Client: My target is a bacterial CdiI immunity protein domain-containing protein: MPYYSEIHYWLSTYCNVGSSDQRAVETFVDCETRERVHSLRTQLYAVSQGKYDEEEFIRQLGRERKNRHGSFQAWAKIMLQWIAQYSRN

My starting binder is a nanobody: QVQLVESGGRLVQTGGSLRLSCAASGDTSRIHVVGWFRQAPGKEREFVAAIVLSDGDTYYADSVAGRFTISRDNAKNTVALQMNSLKPEDTAIYYCAAILLLSVSNRKKYWGQGTQVTVSS

Modelled complex:
């Protein structure tokens, strides 16, 4: 099973067509079950608290998200904000 | 209100091809995303493919990427799923869904009735 399997699923399914992270989150929330959205949120929350291996995340995500947001923690916090925005209702 | 009607499901052999169609009617102007989902016996419904109508962006589950293609028929308010290189594990009831954008935080999903796809060896 991939490291942070729901983040990996989101990345491989919703990000591989050149979509921005925000659009990929929007589409994920639109298309997936509440349970799967909750699972992604749980994993992103752990990342936002620093509970991840930096080398593994660079391998999965590359350096660009870290560079753009300052850290994977900051990236995860923004992802959680987008999920909350699109999950209302 | 939006109504969705799927068509095209049938029995095909492994390696075969099949085209599913999803026709939308009613208040279709607010449809933001049309997606295909499937449910095999004893399993939860899972995502297959989606198209965002405003820009045409498409998304595919890993299990179908490279084999299935979602597309929009501009003239008919229809969305199609072209399914190639079919495998027995693609056997499922296939559902079309439309996600309506009422506001950024208020979205509503409508489902069709489903169409059965059976892939035999």
């Amino acid at each position: 099973m991939p490291y942070y399997s729901e983040i990996h699923y989101w990345l491989s399914t919703y990000c591989n067509v050149g979509s921005s992270d925000q659009r990929a989150v929007e589409t994920f929330v639109d298309c997936e079950t509440r349970e799967r959205v909750h699972s992604l949120r749980t994993q992103l929350y752990a990342v936002s608290q620093g509970k991840y291996d930096e080398e593994e995340f660079i391998r999965q995500l590359g350096r660009e998200r870290k560079n753009r947001h300052g850290s994977f923690q900051a990236w995860a916090k923004i992802m959680l904000q987008w999920i909350a925005q699109y999950s209302r209702n | 209100q939006v109504q969705l009607v799927e068509s095209g499901g049938r029995l095909v052999q492994t390696g075969g091809s099949l085209r599913l169609s999803c026709a939308a009617s009613g208040d279709t102007s607010r449809i933001h995303v049309v997606g295909w989902f499937r449910q095999a016996p004893g399993k939860e419904r899972e995502f297959v493919a989606a198209i965002v109508l405003s820009d045409g962006d498409t998304y595919y589950a890993d299990s179908v990427a490279g084999r299935f293609t979602i597309s929009r028929d501009n003239a008919k308010n229809t969305v199609a799923l072209q399914m190639n290189s079919l495998k027995p594990e693609d056997t499922a009831i296939y559902y079309c869904a439309a996600i309506l954008l009422l506001s950024v935080s208020n979205r509503k999903k409508y489902w069709g009735q489903g169409t059965q796809v059976t892939v035999s060896s």

How does it sit?

Consultant: Structures and outcomes here, including every gain or loss in binding, are computed rather than measured. Numbering is sequential along each chain, not by an antibody scheme.

The binder lies against a largely helical surface. Its framework residues Phe37 and Phe47 rest on target Cys31, with Phe47 also covering Thr13 and Tyr14. In CDR1, His32 hydrogen-bonds to target Glu26. In CDR2, Asp55 forms a salt bridge with target Arg23, while Tyr59 lies against target Tyr14 and Thr27 and hydrogen-bonds to Ser19. In CDR3, Ile99 meets target Asp30, Val104 meets target Gln85 and Tyr86, and Arg107 pairs with target Glu26 and Asp30.

Each step makes substitutions in the binder and is compared with the parent, the best design so far.

Client: Is Val52→Ser/Thr58→Leu/Asn106→Val worth synthesizing if I want tighter binding?

Consultant: No, it is predicted to bind worse. In the parent, Val52 grazes target Arg23 and Thr27, Asn106 grazes target Asn89, and Thr58 has no lasting partner. The variant has no reliable placement on the target, so the contacts cannot single out a cause.

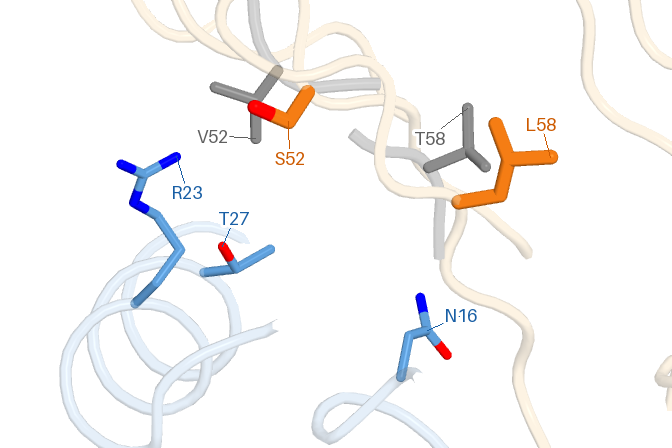
Thr58→Leu and Val52→Ser near target Asn16, Arg23 and Thr27, with old side chains gray, new ones orange and target residues blue. Only one of the repeated predictions is pictured each time, with dashes for its possible hydrogen bonds; some don't hold up in repeat predictions, and the text doesn't count them.

Client: Does Asp55→Glu/Asn106→Glu reduce affinity?

Consultant: Yes, the predicted drop is large, and the binding position becomes uncertain. Glutamate keeps the charge that pairs Asp55 with target Arg23, but its extra length may misplace it. The new charge at 106 could equally be responsible.

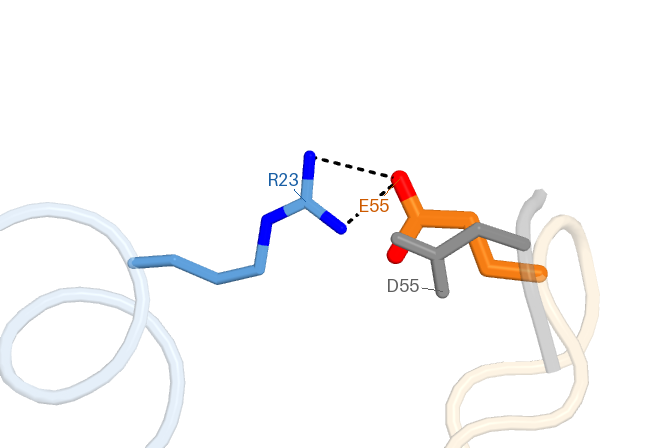
Asp55→Glu beside target Arg23.

Client: How does Thr58→Ile/Tyr59→Arg/Arg107→Ile change affinity?

Consultant: It is expected to lower it sharply, with no dependable docking. Isoleucine cannot replace Arg107's salt bridges to target Glu26 and Asp30, and arginine at 59 trades a ring for positive charge near target Arg23. Either could hurt.

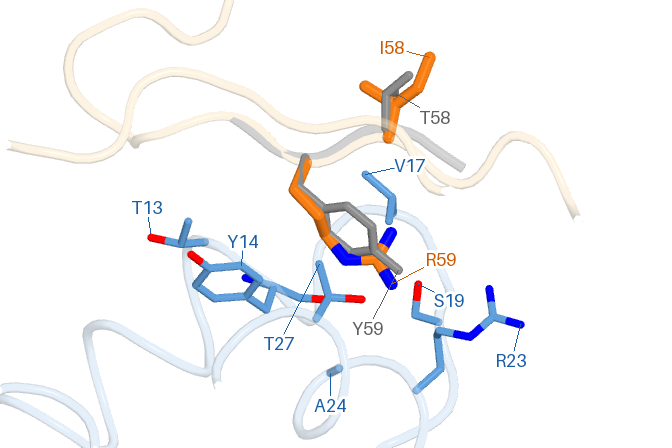
Tyr59→Arg and Thr58→Ile laid onto the parent's pose, near target Tyr14, Ser19, Arg23 and Thr27.

Client: Is Tyr59→Trp/Arg107→Lys likely to make the binder stickier?

Consultant: No, it is modelled as much less sticky, and its placement is unresolved. Tryptophan may crowd the space by target Tyr14 and Thr27, while lysine lacks arginine's broad head for engaging neighbouring acids. This step cannot separate the two.

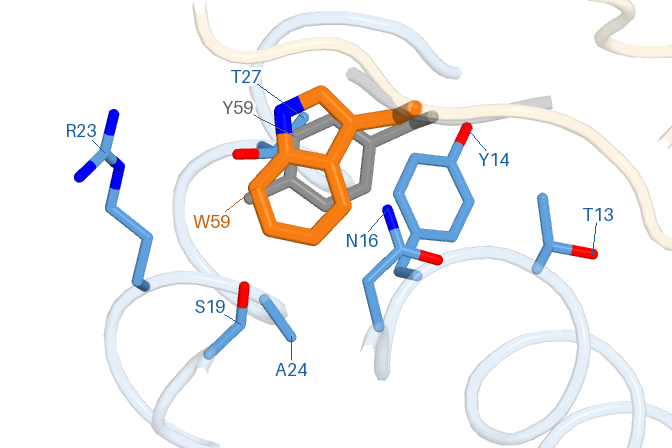
Tyr59→Trp among target Tyr14, Ser19, Arg23 and Thr27.

Client: So if I introduce Tyr59→His alone, does binding go down?

Consultant: Yes, predicted binding drops, and no convincing arrangement emerges. A smaller, more polar ring probably covers target Tyr14 and Thr27 less well. The starting design remains the parent.

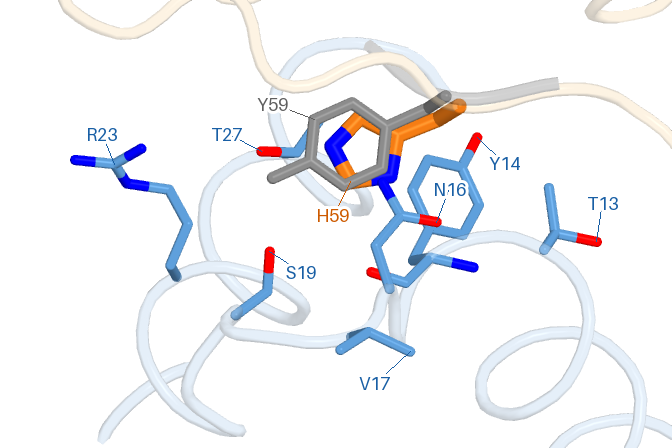
Tyr59→His near target Tyr14, Ser19 and Thr27.

Client: Is Asp57→Glu/Thr58→Leu worth making?

Consultant: Yes, it is predicted to bind better, and it becomes the parent. In CDR2, Asp57 only brushes target Ser19 and Arg23. The longer Glu57 hydrogen-bonds to the first and forms a salt bridge with the second. Leu58 gains a hydrogen bond to target Asn16, but through its backbone. Extra reach is a plausible explanation, though neither substitution is isolated.

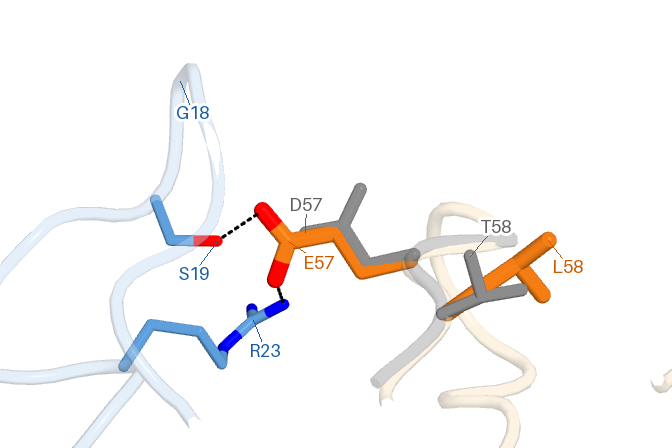
Asp57→Glu and Thr58→Leu with target Gly18, Ser19 and Arg23.

Client: Does Ala50→Arg weaken binding?

Consultant: Yes, severely in the prediction, which finds no trustworthy complex. Ala50, in CDR2, sits just within reach of target Cys31. A long, charged side chain probably has no room there.

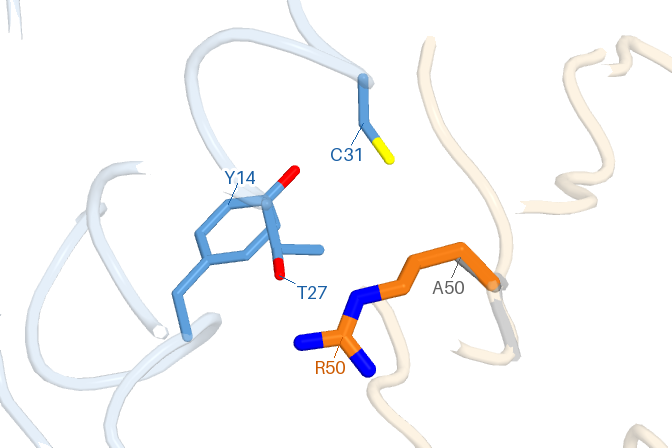
Ala50→Arg laid onto the parent's pose, near target Tyr14, Thr27 and Cys31.

Client: What does Asn106→Pro do to affinity?

Consultant: Computed affinity falls steeply, and the docking is uncertain. Asn106 only skims target Arg88 and Asn89, so lost contact explains little. Proline restricts the backbone and removes its amide hydrogen, which may distort CDR3.

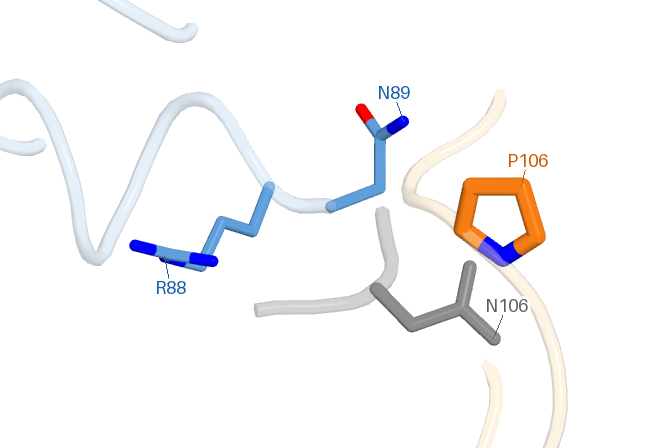
Asn106→Pro beside target Arg88 and Asn89.

Client: Would Val52→Ser/Glu57→Asp/Ile99→Met make it stickier?

Consultant: No, it is expected to be far less sticky, with no settled position. The substitutions shorten the acid that reaches target Arg23, remove nonpolar bulk near that arginine, and put a flexible chain against target Asp30. Their shares are unclear.

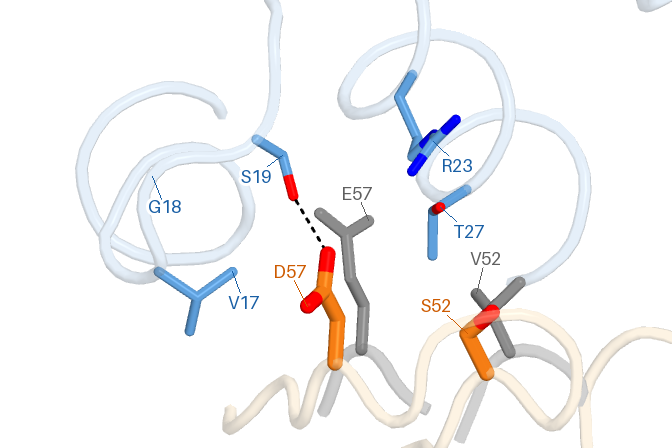
Glu57→Asp and Val52→Ser near target Ser19, Arg23 and Thr27.

Client: If I introduce Glu57→Asp/Ile99→Met/Leu100→Lys, does binding go down?

Consultant: Yes, it drops in the model. Asp57 keeps the hydrogen bond to target Ser19 but loses the salt bridge to Arg23, consistent with length mattering. Met99 still rests on target Asp30, position 100 has no regular partner either way, and the binder's His32 lets go of target Glu26. This variant holds a defined position, hinting that Ser52 contributes to the previous step's larger loss.

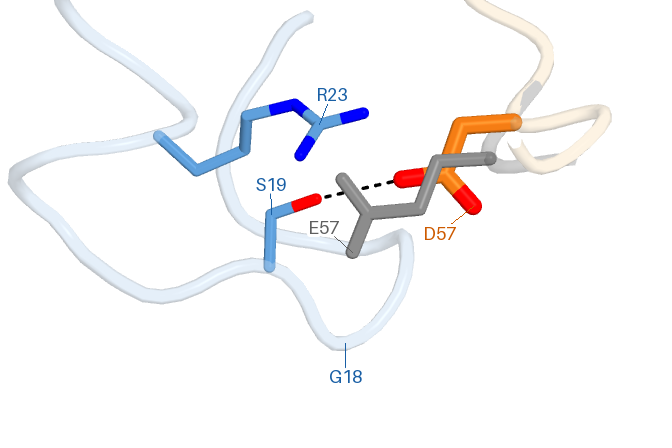
Glu57→Asp with target Gly18, Ser19 and Arg23.

Client: Is Tyr59→Phe worth synthesizing?

Consultant: Yes, the predicted gain is large, and this is the new parent. Removing the hydroxyl costs a hydrogen bond, which in the outgoing parent goes to target Thr27. The ring keeps target Tyr14 and Thr27 and adds Ser19 and Arg23. The binder's Val52 also settles against Arg23, and Glu57 against Ser19. I infer that snug packing is worth more here than the polar contact.

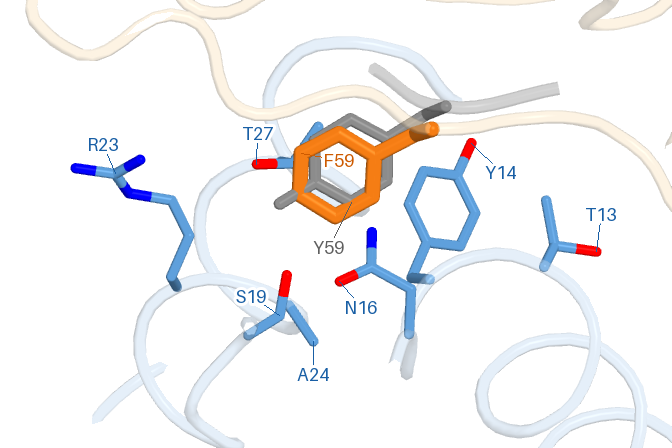
Tyr59→Phe among target Tyr14, Ser19, Arg23 and Thr27.

Client: Does Val52→Ser/Leu58→Thr/Asn106→Asp reduce affinity?

Consultant: Yes, heavily by prediction, and no credible placement remains. In this parent, Val52 leans on target Arg23, Asn106 hydrogen-bonds to target Arg88, and Leu58 has no consistent contact. Serine would offer less nonpolar surface to the arginine's stem, but it again comes with other substitutions.

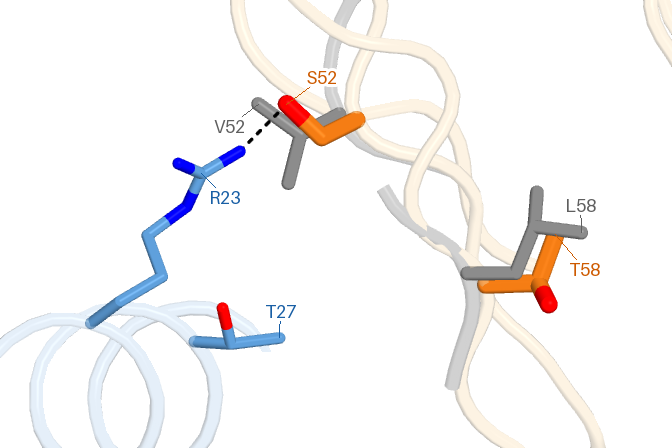
Val52→Ser and Leu58→Thr with target Arg23 and Thr27.

Client: How does Ile99→Leu change affinity?

Consultant: It lowers predicted affinity greatly. Both side chains rest on target Asp30, so the contacts do not explain the loss. Isoleucine's branching next to the backbone may help shape the base of CDR3.

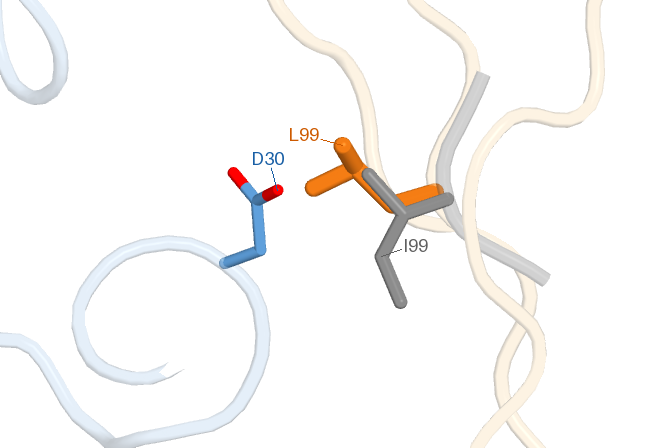
Ile99→Leu against target Asp30.

Client: Is Phe59→Leu/Val104→Leu likely to be stickier?

Consultant: No, it is computed to be much less sticky, without a reliable orientation. Leucine at 59 lacks the flat face that spans target Tyr14, Ser19, Arg23 and Thr27. At 104 it adds bulk against target Gln85 and Tyr86. Either might spoil the fit.

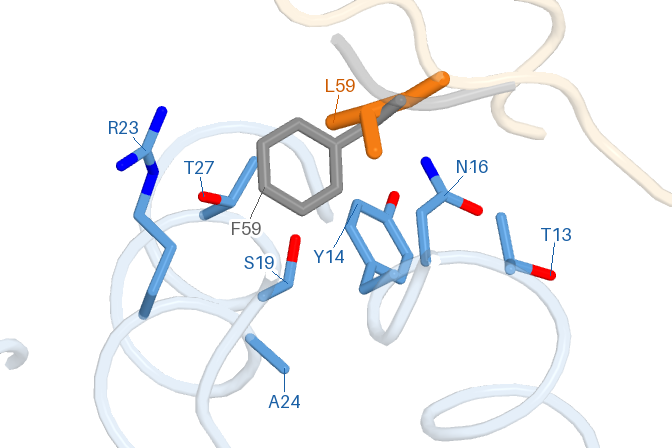
Phe59→Leu near target Tyr14, Ser19, Arg23 and Thr27.

Client: So with Val52→Ile/Leu101→Lys/Lys108→Glu, does binding go down?

Consultant: No, predicted binding goes up, making this the parent. Ile52 maintains the packing on target Arg23. In CDR3, Leu101 has no stable partner, whereas Lys101 forms a salt bridge with target Glu26. Position 108 makes no lasting contact before or after.

Elsewhere, the binder's Glu57 gains a hydrogen bond to target Asn16 but packs less against Ser19, His32 releases target Glu26, and Arg107 loses its packing on target Asp30 while keeping the salt bridge. The new charge pair may drive the gain, but it is not tested alone.

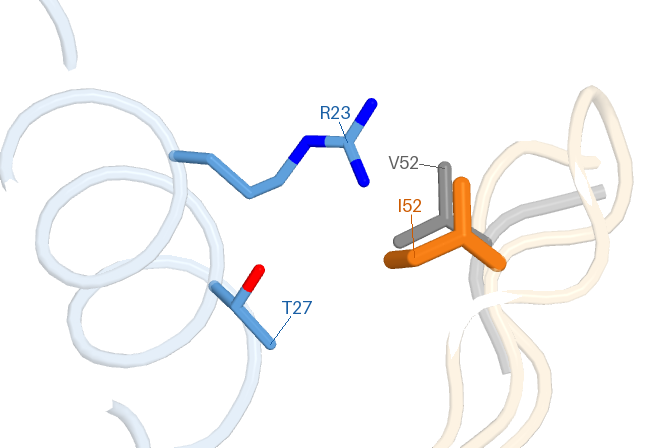
Val52→Ile beside target Arg23 and Thr27.

Client: Is Phe59→Tyr worth making in this parent?

Consultant: No, it is predicted to bind far worse. Tyrosine hydrogen-bonds to target Ser19 and touches Val17, but leaves Arg23. The binder's Ile52 also loses Arg23, and Glu57 loses target Asn16, although Ser105 gains contact with target Arg88. Accommodating the hydroxyl seems to disturb the surrounding CDR2 contacts.

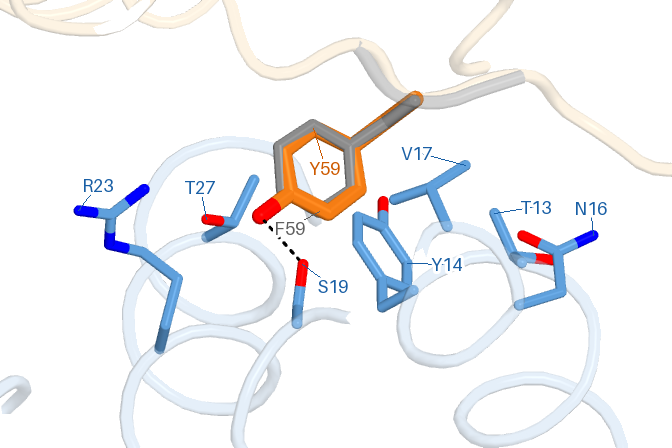
Phe59→Tyr among target Tyr14, Val17, Ser19, Arg23 and Thr27.

Client: Does Asp55→Asn/Val104→Gly reduce affinity?

Consultant: Yes, the expected loss is large, and the complex is poorly defined. Asparagine removes the charge that pairs with target Arg23, while glycine removes the side chain resting on target Gln85 and Tyr86. Both are plausible causes.

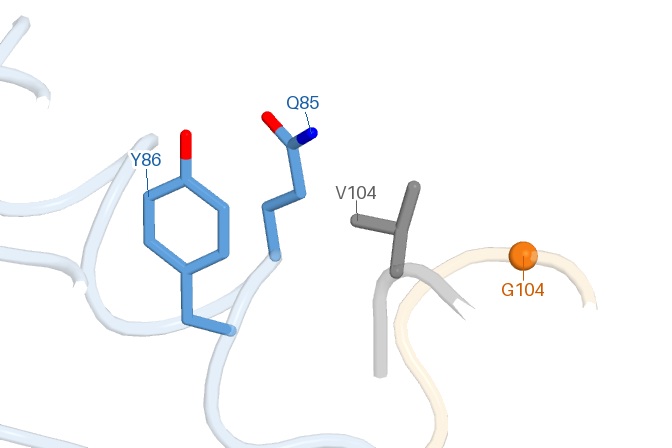
Val104→Gly beside target Gln85 and Tyr86.

Client: Which design comes out best overall?

Consultant: The one carrying Val52→Ile/Asp57→Glu/Thr58→Leu/Tyr59→Phe/Leu101→Lys/Lys108→Glu. It is predicted to bind far better than the start, with a confidently modelled interface.

Its sequence is: QVQLVESGGRLVQTGGSLRLSCAASGDTSRIHVVGWFRQAPGKEREFVAAIILSDGELFYADSVAGRFTISRDNAKNTVALQMNSLKPEDTAIYYCAAILKLSVSNREKYWGQGTQVTVSS

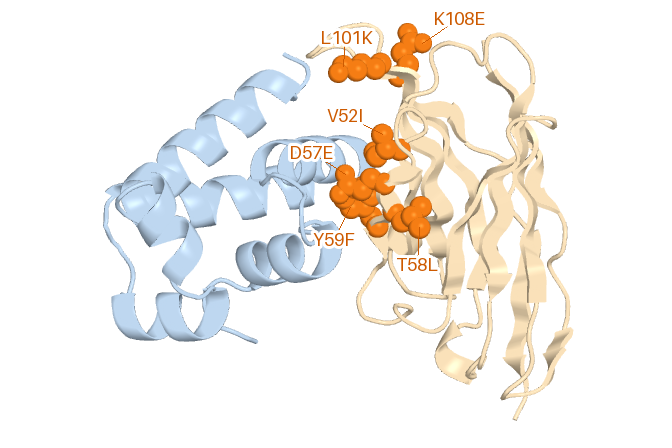
The whole final complex, with the target pale blue, the binder pale orange and side chains that differ from the start as orange spheres.

Client: What does this target want from a binder?

Consultant: The predictions favor phenylalanine at binder position 59, against target Tyr14, Arg23 and Thr27. That is the clearest preference, since tyrosine and histidine both fare worse.

They also favor matching two charged patches. Target Arg23 takes the acids Asp55 and Glu57, with a branched nonpolar residue at 52 alongside. Target Glu26 and Asp30 take positive charge from Arg107, with Lys101 adding to Glu26. Ile99 belongs against target Asp30, and Val104 against target Gln85 and Tyr86. Apart from Ile99, these preferences rest on contacts and combined substitutions, so they are less certain. Framework Phe37 and Phe47 support the interface around target Cys31 but are never varied.

The predictions argue against arginine at 50, proline at 106 and leucine at 99. More tentatively, avoid serine at 52, a shorter acid at 57, and changes to Asp55, Val104 or Arg107.